# Designing a minibinder for an acidic face of a Bacillales lipoprotein

A surface crowded with aspartate and glutamate is awkward to cover, because each carboxylate taken out of water needs another polar partner. On this target, a lipoprotein from Bacillales, such groups lie among nonpolar side chains across helices, strands and loops. All structures and binding changes described here came from computation, not experiment.

Target: MKTIKRILFICSIPFLLSACITEEYGLLNASTEDIQEMLDKNQTGFVLIKDEEGSQLLRNAEKAFLEKEQPAMQFDVFRNDASNENEDGLSNNPFRHSMPNVNTVYYINKGNVVEEYDLELSLDNQQETLEEFIEIAGDSHEQ

Starting binder, 92 residues: QEEEEETEEEKRRRLRLRRRRQRQRKRPPHFKYSPKLKSLFEKYKPAVLEADAAAASGSSSSSSALPPGLTPALLSLLINYYRRRLLAQQQQ

A model of the two together, with the target as the first chain:
Amino acid sequence: MKTIKRILFICSIPFLLSACITEEYGLLNASTEDIQEMLDKNQTGFVLIKDEEGSQLLRNAEKAFLEKEQPAMQFDVFRNDASNENEDGLSNNPFRHSMPNVNTVYYINKGNVVEEYDLELSLDNQQETLEEFIEIAGDSHEQ
Amino acid sequence: QEEEEETEEEKRRRLRLRRRRQRQRKRPPHFKYSPKLKSLFEKYKPAVLEADAAAASGSSSSSSALPPGLTPALLSLLINYYRRRLLAQQQQ
Repeated sequence: MKTIKRILFICSIPFLLSACITEEYGLLNASTEDIQEMLDKNQTGFVLIKDEEGSQLLRNAEKAFLEKEQPAMQFDVFRNDASNENEDGLSNNPFRHSMPNVNTVYYINKGNVVEEYDLELSLDNQQETLEEFIEIAGDSHEQ
Repeated sequence: QEEEEETEEEKRRRLRLRRRRQRQRKRPPHFKYSPKLKSLFEKYKPAVLEADAAAASGSSSSSSALPPGLTPALLSLLINYYRRRLLAQQQQ
């Protein structure tokens, strides 16, 4: 895998993202294990819990993360095919203890959820507002 | 790229559960406040409350009257923060 770090490694400093082969910003699909590892190993990053695909809301979110050059793990609560009809009508979200709301961006600082942004609550200028959230959350942590 | 496509039954289940979720209010935040957003909210609180109230009445001209340092994007973010915290206060 040494060849992957050639030009992108030299021309820019996307160290965390370059470890994933290319510069990867935006919404990156994540498994339950990926997110659980972030929590267990006290890692820092953005997580989007979602219950839909291909919506304008999610397209705006991806554009915001691309614009701010930040990755976010995205997790669709329906991809596990867990029974969601025998409870309070919500999907089976394995992270419901700390990240219970769908279509919500969470910021995790060293394994702890410390910020949230509800994509459904602010309908005007959705992309620009999320860009501001990404900036403020990321900037106030990890110094 | 789209690796897998949902079956028709999965699409109907997803829609049914979204309708049920829309009838339920989202849970208020269960974690402690970010110091940064709290500090910004307190700094711009009058503008946030005015803009939130204007949205409820259906009138707004916030883009031309914002105090220095408060962009429309930041204002919207602080309204998001405020509305989420308001639910927590009402649950007491």

Every replacement was made in the binder and judged against the current lead, initially the starting design.

## 1. E10R+L40A+L74T+R84H

In helix 3, Arg84 paired with target Glu116 and lay against Leu121, while Leu74 rested on target Glu132. Leu40 grazed target Ile136, and Glu10 had no steady partner. Predicted binding was far weaker, with no reliable pose. Losing a salt bridge and nonpolar bulk together may have been responsible.

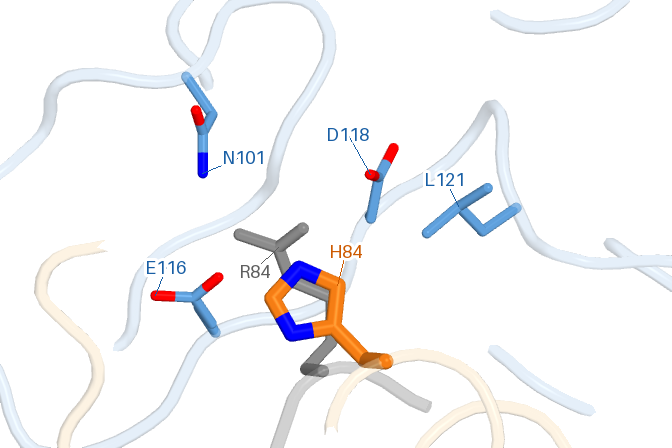
R84H near target Glu116 and Leu121, with the old side chain gray, the new one orange and target residues blue. In every panel, a dashed line is a polar contact in that particular model; the description keeps to bonds found in a majority of the models.

## 2. L17V+H30S+L40Y+L77A

Leu77 sat among target Tyr117, Thr129, Glu132 and Phe133, and Leu17 lay on target Phe78. His30 and Leu40 only brushed the target. The variant was computed to be strongly unfavorable and could not be placed confidently. Alanine at 77 would leave an aromatic patch uncovered, a plausible but unisolated cause.

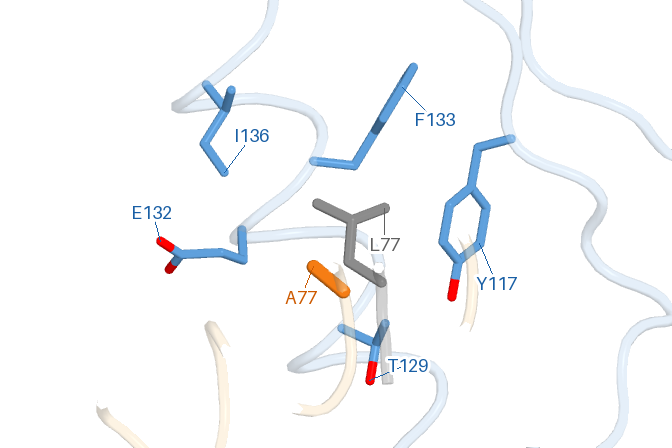
L77A with target Tyr117, Thr129, Glu132 and Phe133.

## 3. R13M+L74D+R85K

Leu74 leaned on target Glu132, Arg13 skimmed target Phe78 and Asn84, and Arg85 made no lasting contact. Predicted binding weakened sharply, leaving the pose uncertain. Aspartate beside Glu132 could be repulsive, though the earlier threonine variant suggested that losing leucine might itself matter.

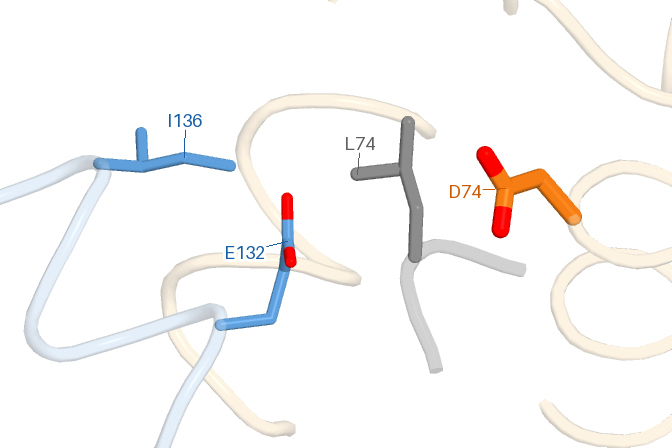
L74D near target Glu132 and Ile136.

## 4. Q24R

Gln24, in helix 1, just reached target Leu90. Predicted binding was essentially unchanged. Arginine made the same marginal contact, and its charge found no steady partner.

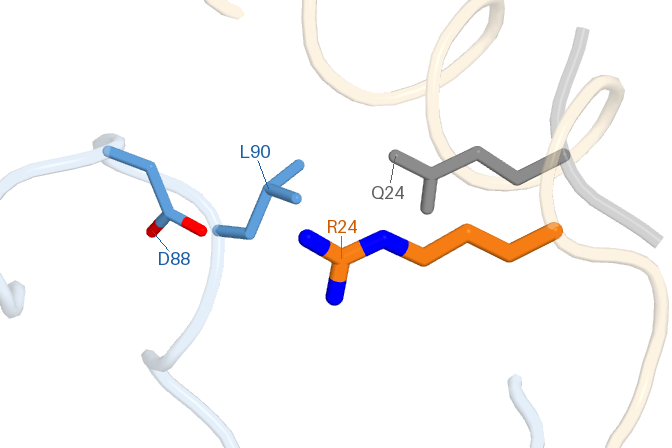
Q24R near target Asp88 and Leu90.

## 5. R27E+K36M+R85V

Loop residue Arg27 lay on target Pro100 and hydrogen-bonded through its backbone to Asn101. Lys36 touched target Ile136 and Ser140, while Arg85 was free. The variant was computed to be neutral.

Glu27 kept both interactions, which apparently needed no positive charge. In a shifted pose, Met36 added packing on target Glu115 and Ala137 and a backbone hydrogen bond to Glu115, but binder Ser34 lost its bond to that glutamate. Gains and losses may have cancelled.

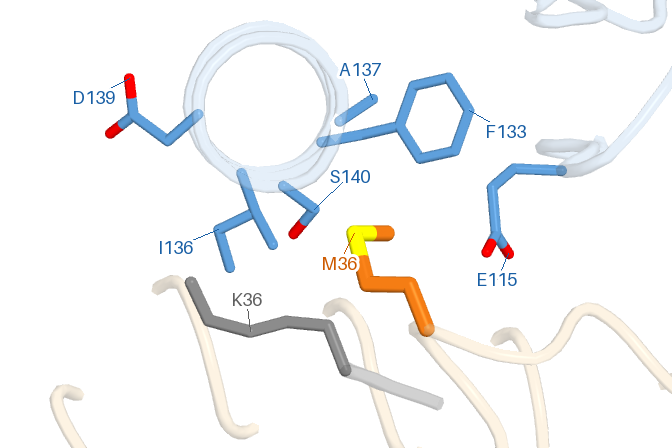
K36M with target Glu115, Ile136, Ala137 and Ser140.

## 6. R19W+Q24R+K32V+A55L

Arg19 and Ala55 had no steady contacts, while Gln24 and Lys32 grazed target Leu90 and Val114, respectively. Predicted binding was stronger, and this variant became the current lead.

The pose shifted. Trp19 spread over target Asp51, Val77, Phe78 and Leu90, and Val32 settled on target Tyr106, Val113 and Glu116. Leu55 brushed target Leu123, Arg24 had no partner, and binder Arg16 engaged target Asp51, Asp76 and Phe78. Burial of nonpolar surface by tryptophan and valine probably helped, though neither was tested alone.

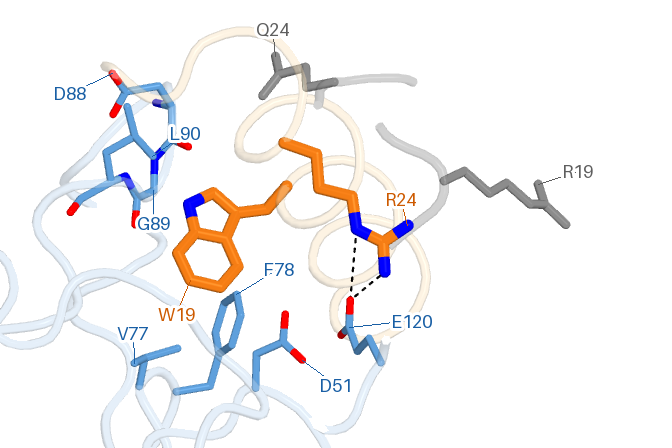
R19W and Q24R with target Asp51, Val77, Phe78 and Leu90.

## 7. R16P+A73M+L77K

Arg16 formed a salt bridge with target Asp76, bonded to the Asp51 backbone and lay on Phe78. Ala73 touched target Glu132, and Leu77 covered the target's Tyr117 and Phe133. The combination was computed to be highly unfavorable, and no dependable pose emerged. Proline could have disrupted helix 1, and lysine, like alanine before it, would serve the aromatic patch poorly.

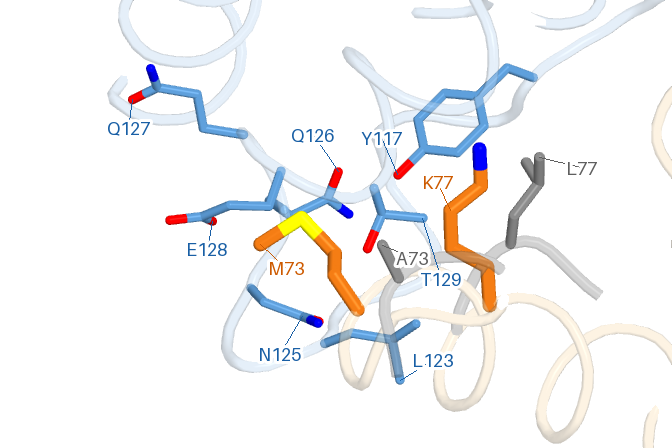
L77K and A73M near target Tyr117, Glu128 and Thr129.

## 8. R16L+Y33F+A73L+N80A

Asn80 lay against target Tyr117 and Leu121 and hydrogen-bonded to the Asp118 backbone. Arg16 and Ala73 held the contacts just described, and Tyr33 skimmed target Val113 to Glu115. Predicted binding was much weaker, without a trustworthy pose. Loss of the Asn80 amide or crowding at 73 might explain this, but the replacements could not be separated.

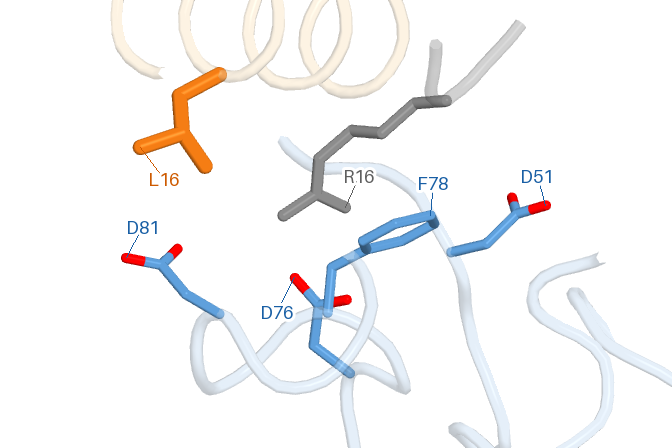
R16L near target Asp51, Asp76 and Phe78.

## 9. R16N+R24K+Y33L

Of these residues, only Arg16 was well engaged, with target Asp51, Asp76 and Phe78. Arg24 was free and Tyr33 marginal. Predicted binding hardly moved. Asn16 gave up all the arginine's contacts, Lys24 stayed free and Leu33 grazed target Val114. Losing those contacts therefore seemed insufficient to explain the two preceding variants.

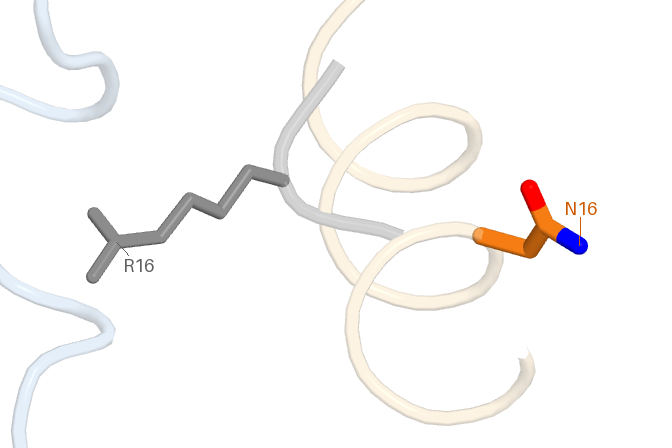
R16N, with no target residue close enough to be drawn.

## 10. Y33K+L37I+E50A

Leu37, in helix 2, rested on target Phe133. Tyr33 lightly touched the target's Val113 to Glu115 strand, and Glu50 had no partner. The variant was computed to be favorable and took over as the current lead.

Ile37 now lay on target Ile136, while Lys33 and Ala50 made no steady contact. Elsewhere, binder Ser34 gained a main-chain hydrogen bond with target Val114, Lys36 bonded to the target's Asp139 backbone, and Leu15 reached target Phe78. The benefit may have come indirectly, from better seating of the loop or a charge better suited to an acidic target.

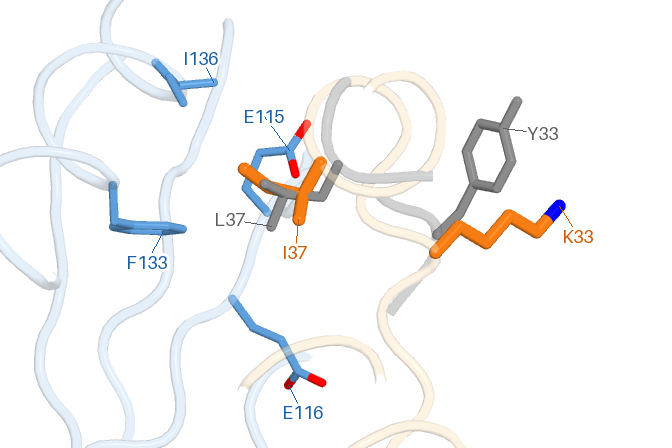
L37I and Y33K near target Glu115, Phe133 and Ile136.

## 11. L15S+R27Q+S34Q+L74I

Ser34 hydrogen-bonded to the backbones of target Val114 and Glu116 and lay against Glu115. Leu15 touched target Phe78 and Glu87, Arg27 paired with target Glu120, and Leu74 met target Glu132. Predicted binding fell steeply, and the pose became unreliable. Glutamine may have been too large against the strand, although every replacement disturbed an existing contact.

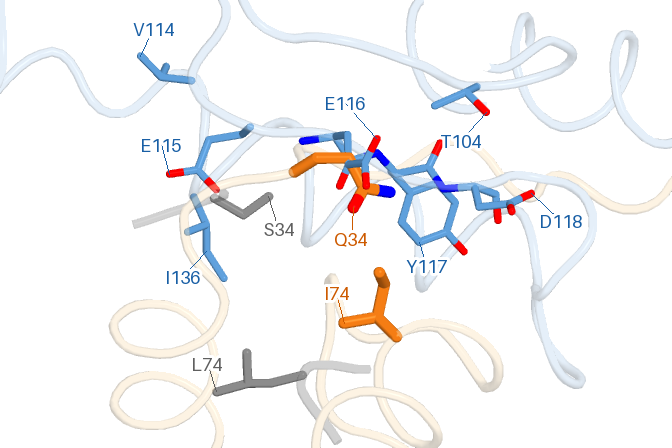
S34Q and L74I with target Val114, Glu115, Glu116 and Ile136.

## 12. H30Y+V32P+S76G+A88V

His30 hydrogen-bonded to target Glu116, Val32 covered target Tyr106 and the Val113 to Glu116 strand, and Ser76 touched target Thr129. Ala88 was free. The computed effect was negligible, and the current lead stayed.

Tyr30 lay instead on target Ser98 and Pro100, and Gly76 barely reached the target. Pro32 preserved the valine's packing, suggesting that either compact nonpolar residue could serve there.

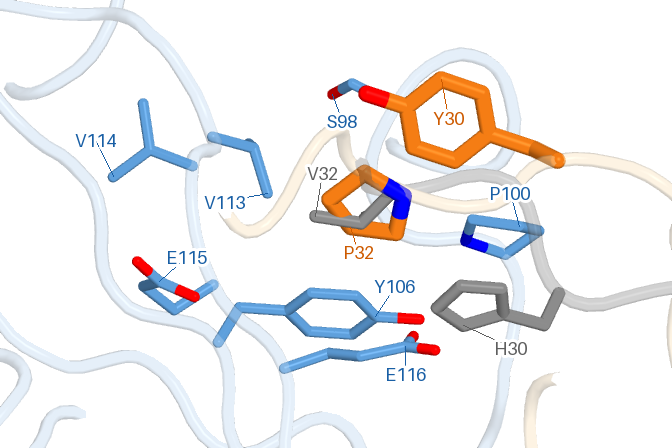
V32P and H30Y with target Ser98, Pro100, Tyr106 and Val113 to Glu116.

## 13. H30S

His30 both packed against target Glu116 and hydrogen-bonded to it. With serine, predicted binding stayed about level. The hydroxyl could evidently take over the bond, and binder Arg84 gained packing on Glu116, so the ring seemed dispensable.

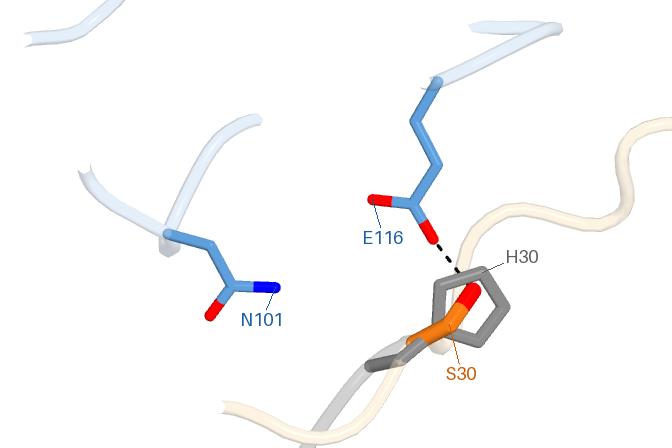
H30S near target Asn101 and Glu116.

## 14. S34H

Ser34 held the binder's loop against the backbone of target Val114 and Glu116. This single replacement was computed to be strongly unfavorable.

His34 still touched target Glu115, but the hydrogen bonds to the strand were gone, and binder Val32 lost contact with target Tyr106 and Glu115. The ring probably pushed the loop out of position, a cost that new packing of binder Ile37 on Glu115 did not repay.

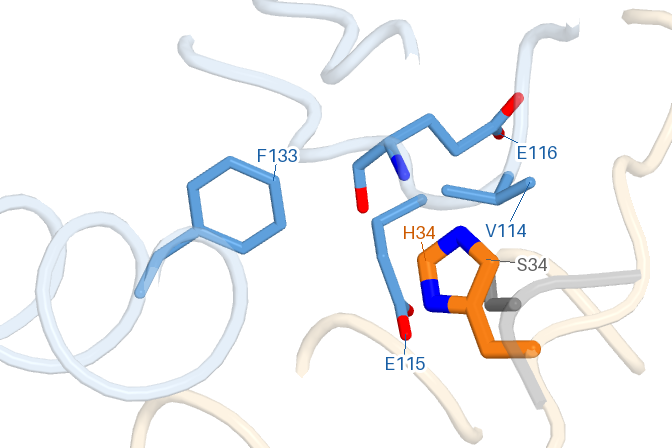
S34H with target Val114, Glu115 and Glu116.

## 15. K11R

Lys11, in helix 1, had no steady target contact. Exchanging it made no appreciable difference to predicted binding. Arginine kept the charge and likewise found no partner.

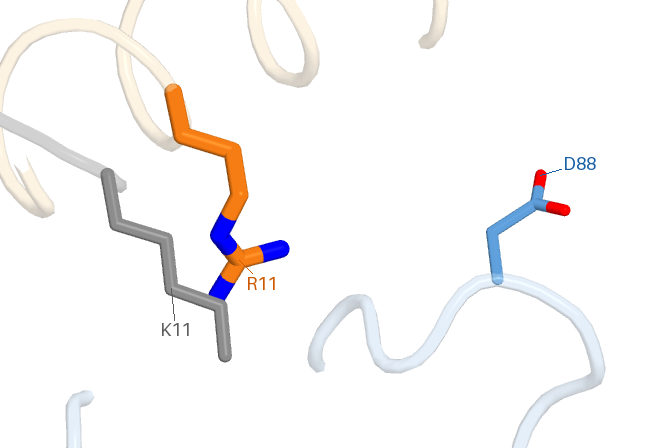
K11R near target Asp88.

## 16. R23Y

Arg23 formed salt bridges with target Asp51 and Glu120 and lay on Val102. Tyrosine gave stronger predicted binding, making this variant the current lead.

Tyr23 packed against target Leu90, Asn93 and Val102 and hydrogen-bonded to Asn93 and the Pro100 backbone. Binder Arg24, idle until then, took up the salt bridge to Asp51, although Trp19 lost touch with that residue. The likely advantage was that an aromatic ring with a polar tip suited this mixed surface while a neighbor preserved the charge pairing.

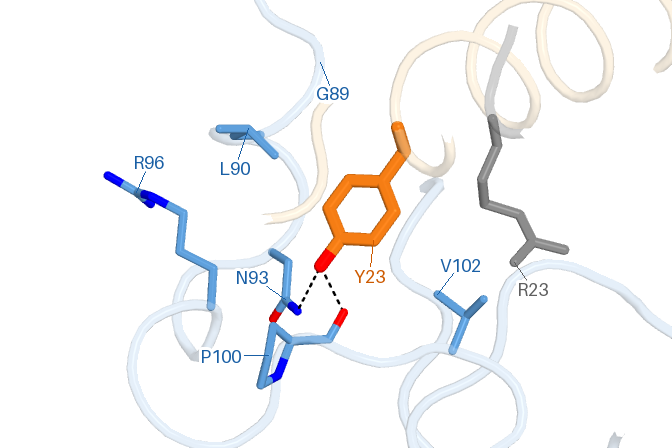
R23Y with target Leu90, Asn93, Pro100 and Val102.

## 17. H30S+S34H+A56E

His30 now lay on target Ser98 and Pro100, bonding to the Ser98 backbone. Ser34 still gripped the target strand, and Ala56 was free. Predicted binding was far weaker.

Ser30 only grazed target Glu116, and binder Tyr23 lost target Asn93. His34 found a hydrogen bond to target Ser140 but again forfeited those to the strand, making it the likeliest cause.

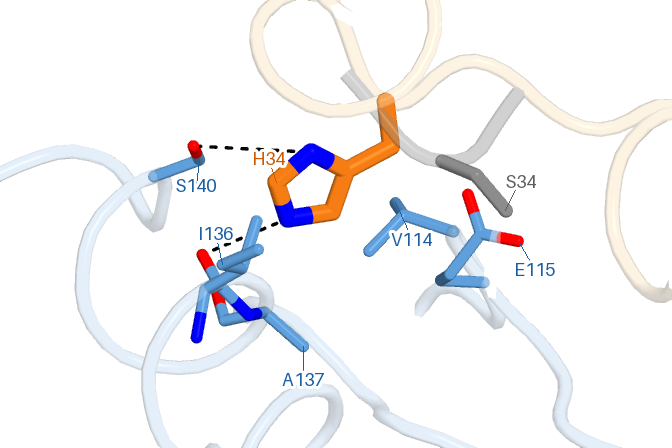
S34H with target Val114, Glu115 and Ser140.

## 18. S34H

Here Ser34, bonded to the backbone of target Val114 and Glu116, was replaced alone in the Tyr23 lead. The change was computed to be very unfavorable.

Those bonds vanished again. Binder Val32 lost target Tyr106 and its backbone bond to Glu116, and binder Pro28 left target Pro100. Histidine alone was thus enough for a large predicted loss, apparently by unseating the loop.

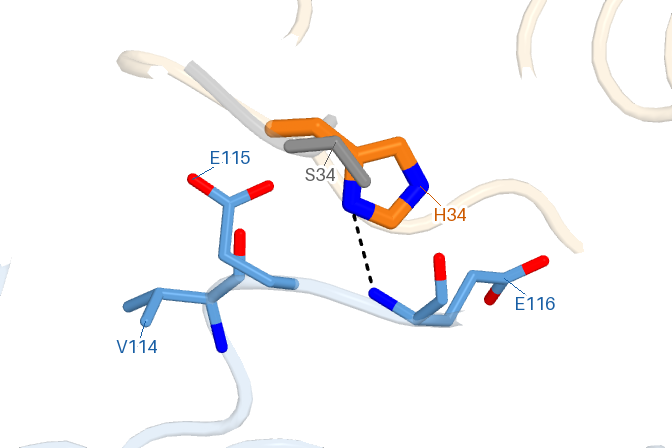
S34H beside target Val114, Glu115 and Glu116.

## What the target wants

The best design was variant 16, carrying R19W+R23Y+Q24R+K32V+Y33K+L37I+E50A+A55L. Its modelled interface was confident and its predicted binding far stronger than at the start.

Final binder: QEEEEETEEEKRRRLRLRWRRQYRRKRPPHFVKSPKIKSLFEKYKPAVLAADAALASGSSSSSSALPPGLTPALLSLLINYYRRRLLAQQQQ

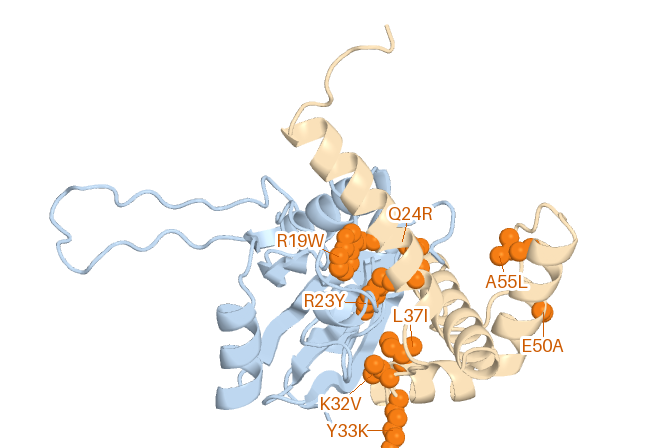
The final complex, with the target pale blue, the binder pale orange and side chains differing from the start as orange spheres.

In helix 1, the predictions favored aromatic side chains: Tyr23 by target Leu90, Asn93 and Val102 and, less certainly, Trp19 on target Phe78. Binder Arg16, Arg20 and Arg24 paired with nearby carboxylates, although the Arg16 contacts had been dispensable in an earlier lead.

In the loop, the predictions favored serine at 34, bonded to the target's Val114 to Glu116 backbone, and a compact nonpolar residue at 32 against target Tyr106. Bulk at 34, especially histidine, was the clearest thing to avoid.

In helices 2 and 3, they favored Ile37 on target Ile136, Leu74 on Glu132, Leu77 on Tyr117 and Phe133, Asn80 at the Asp118 backbone and Arg84 by Glu116. Every variant altering binder position 74, 77, 80 or 84 had much weaker predicted binding, though always with other replacements present. Overall, the models favored covering the target's nonpolar patches and keeping the loop close to its strand.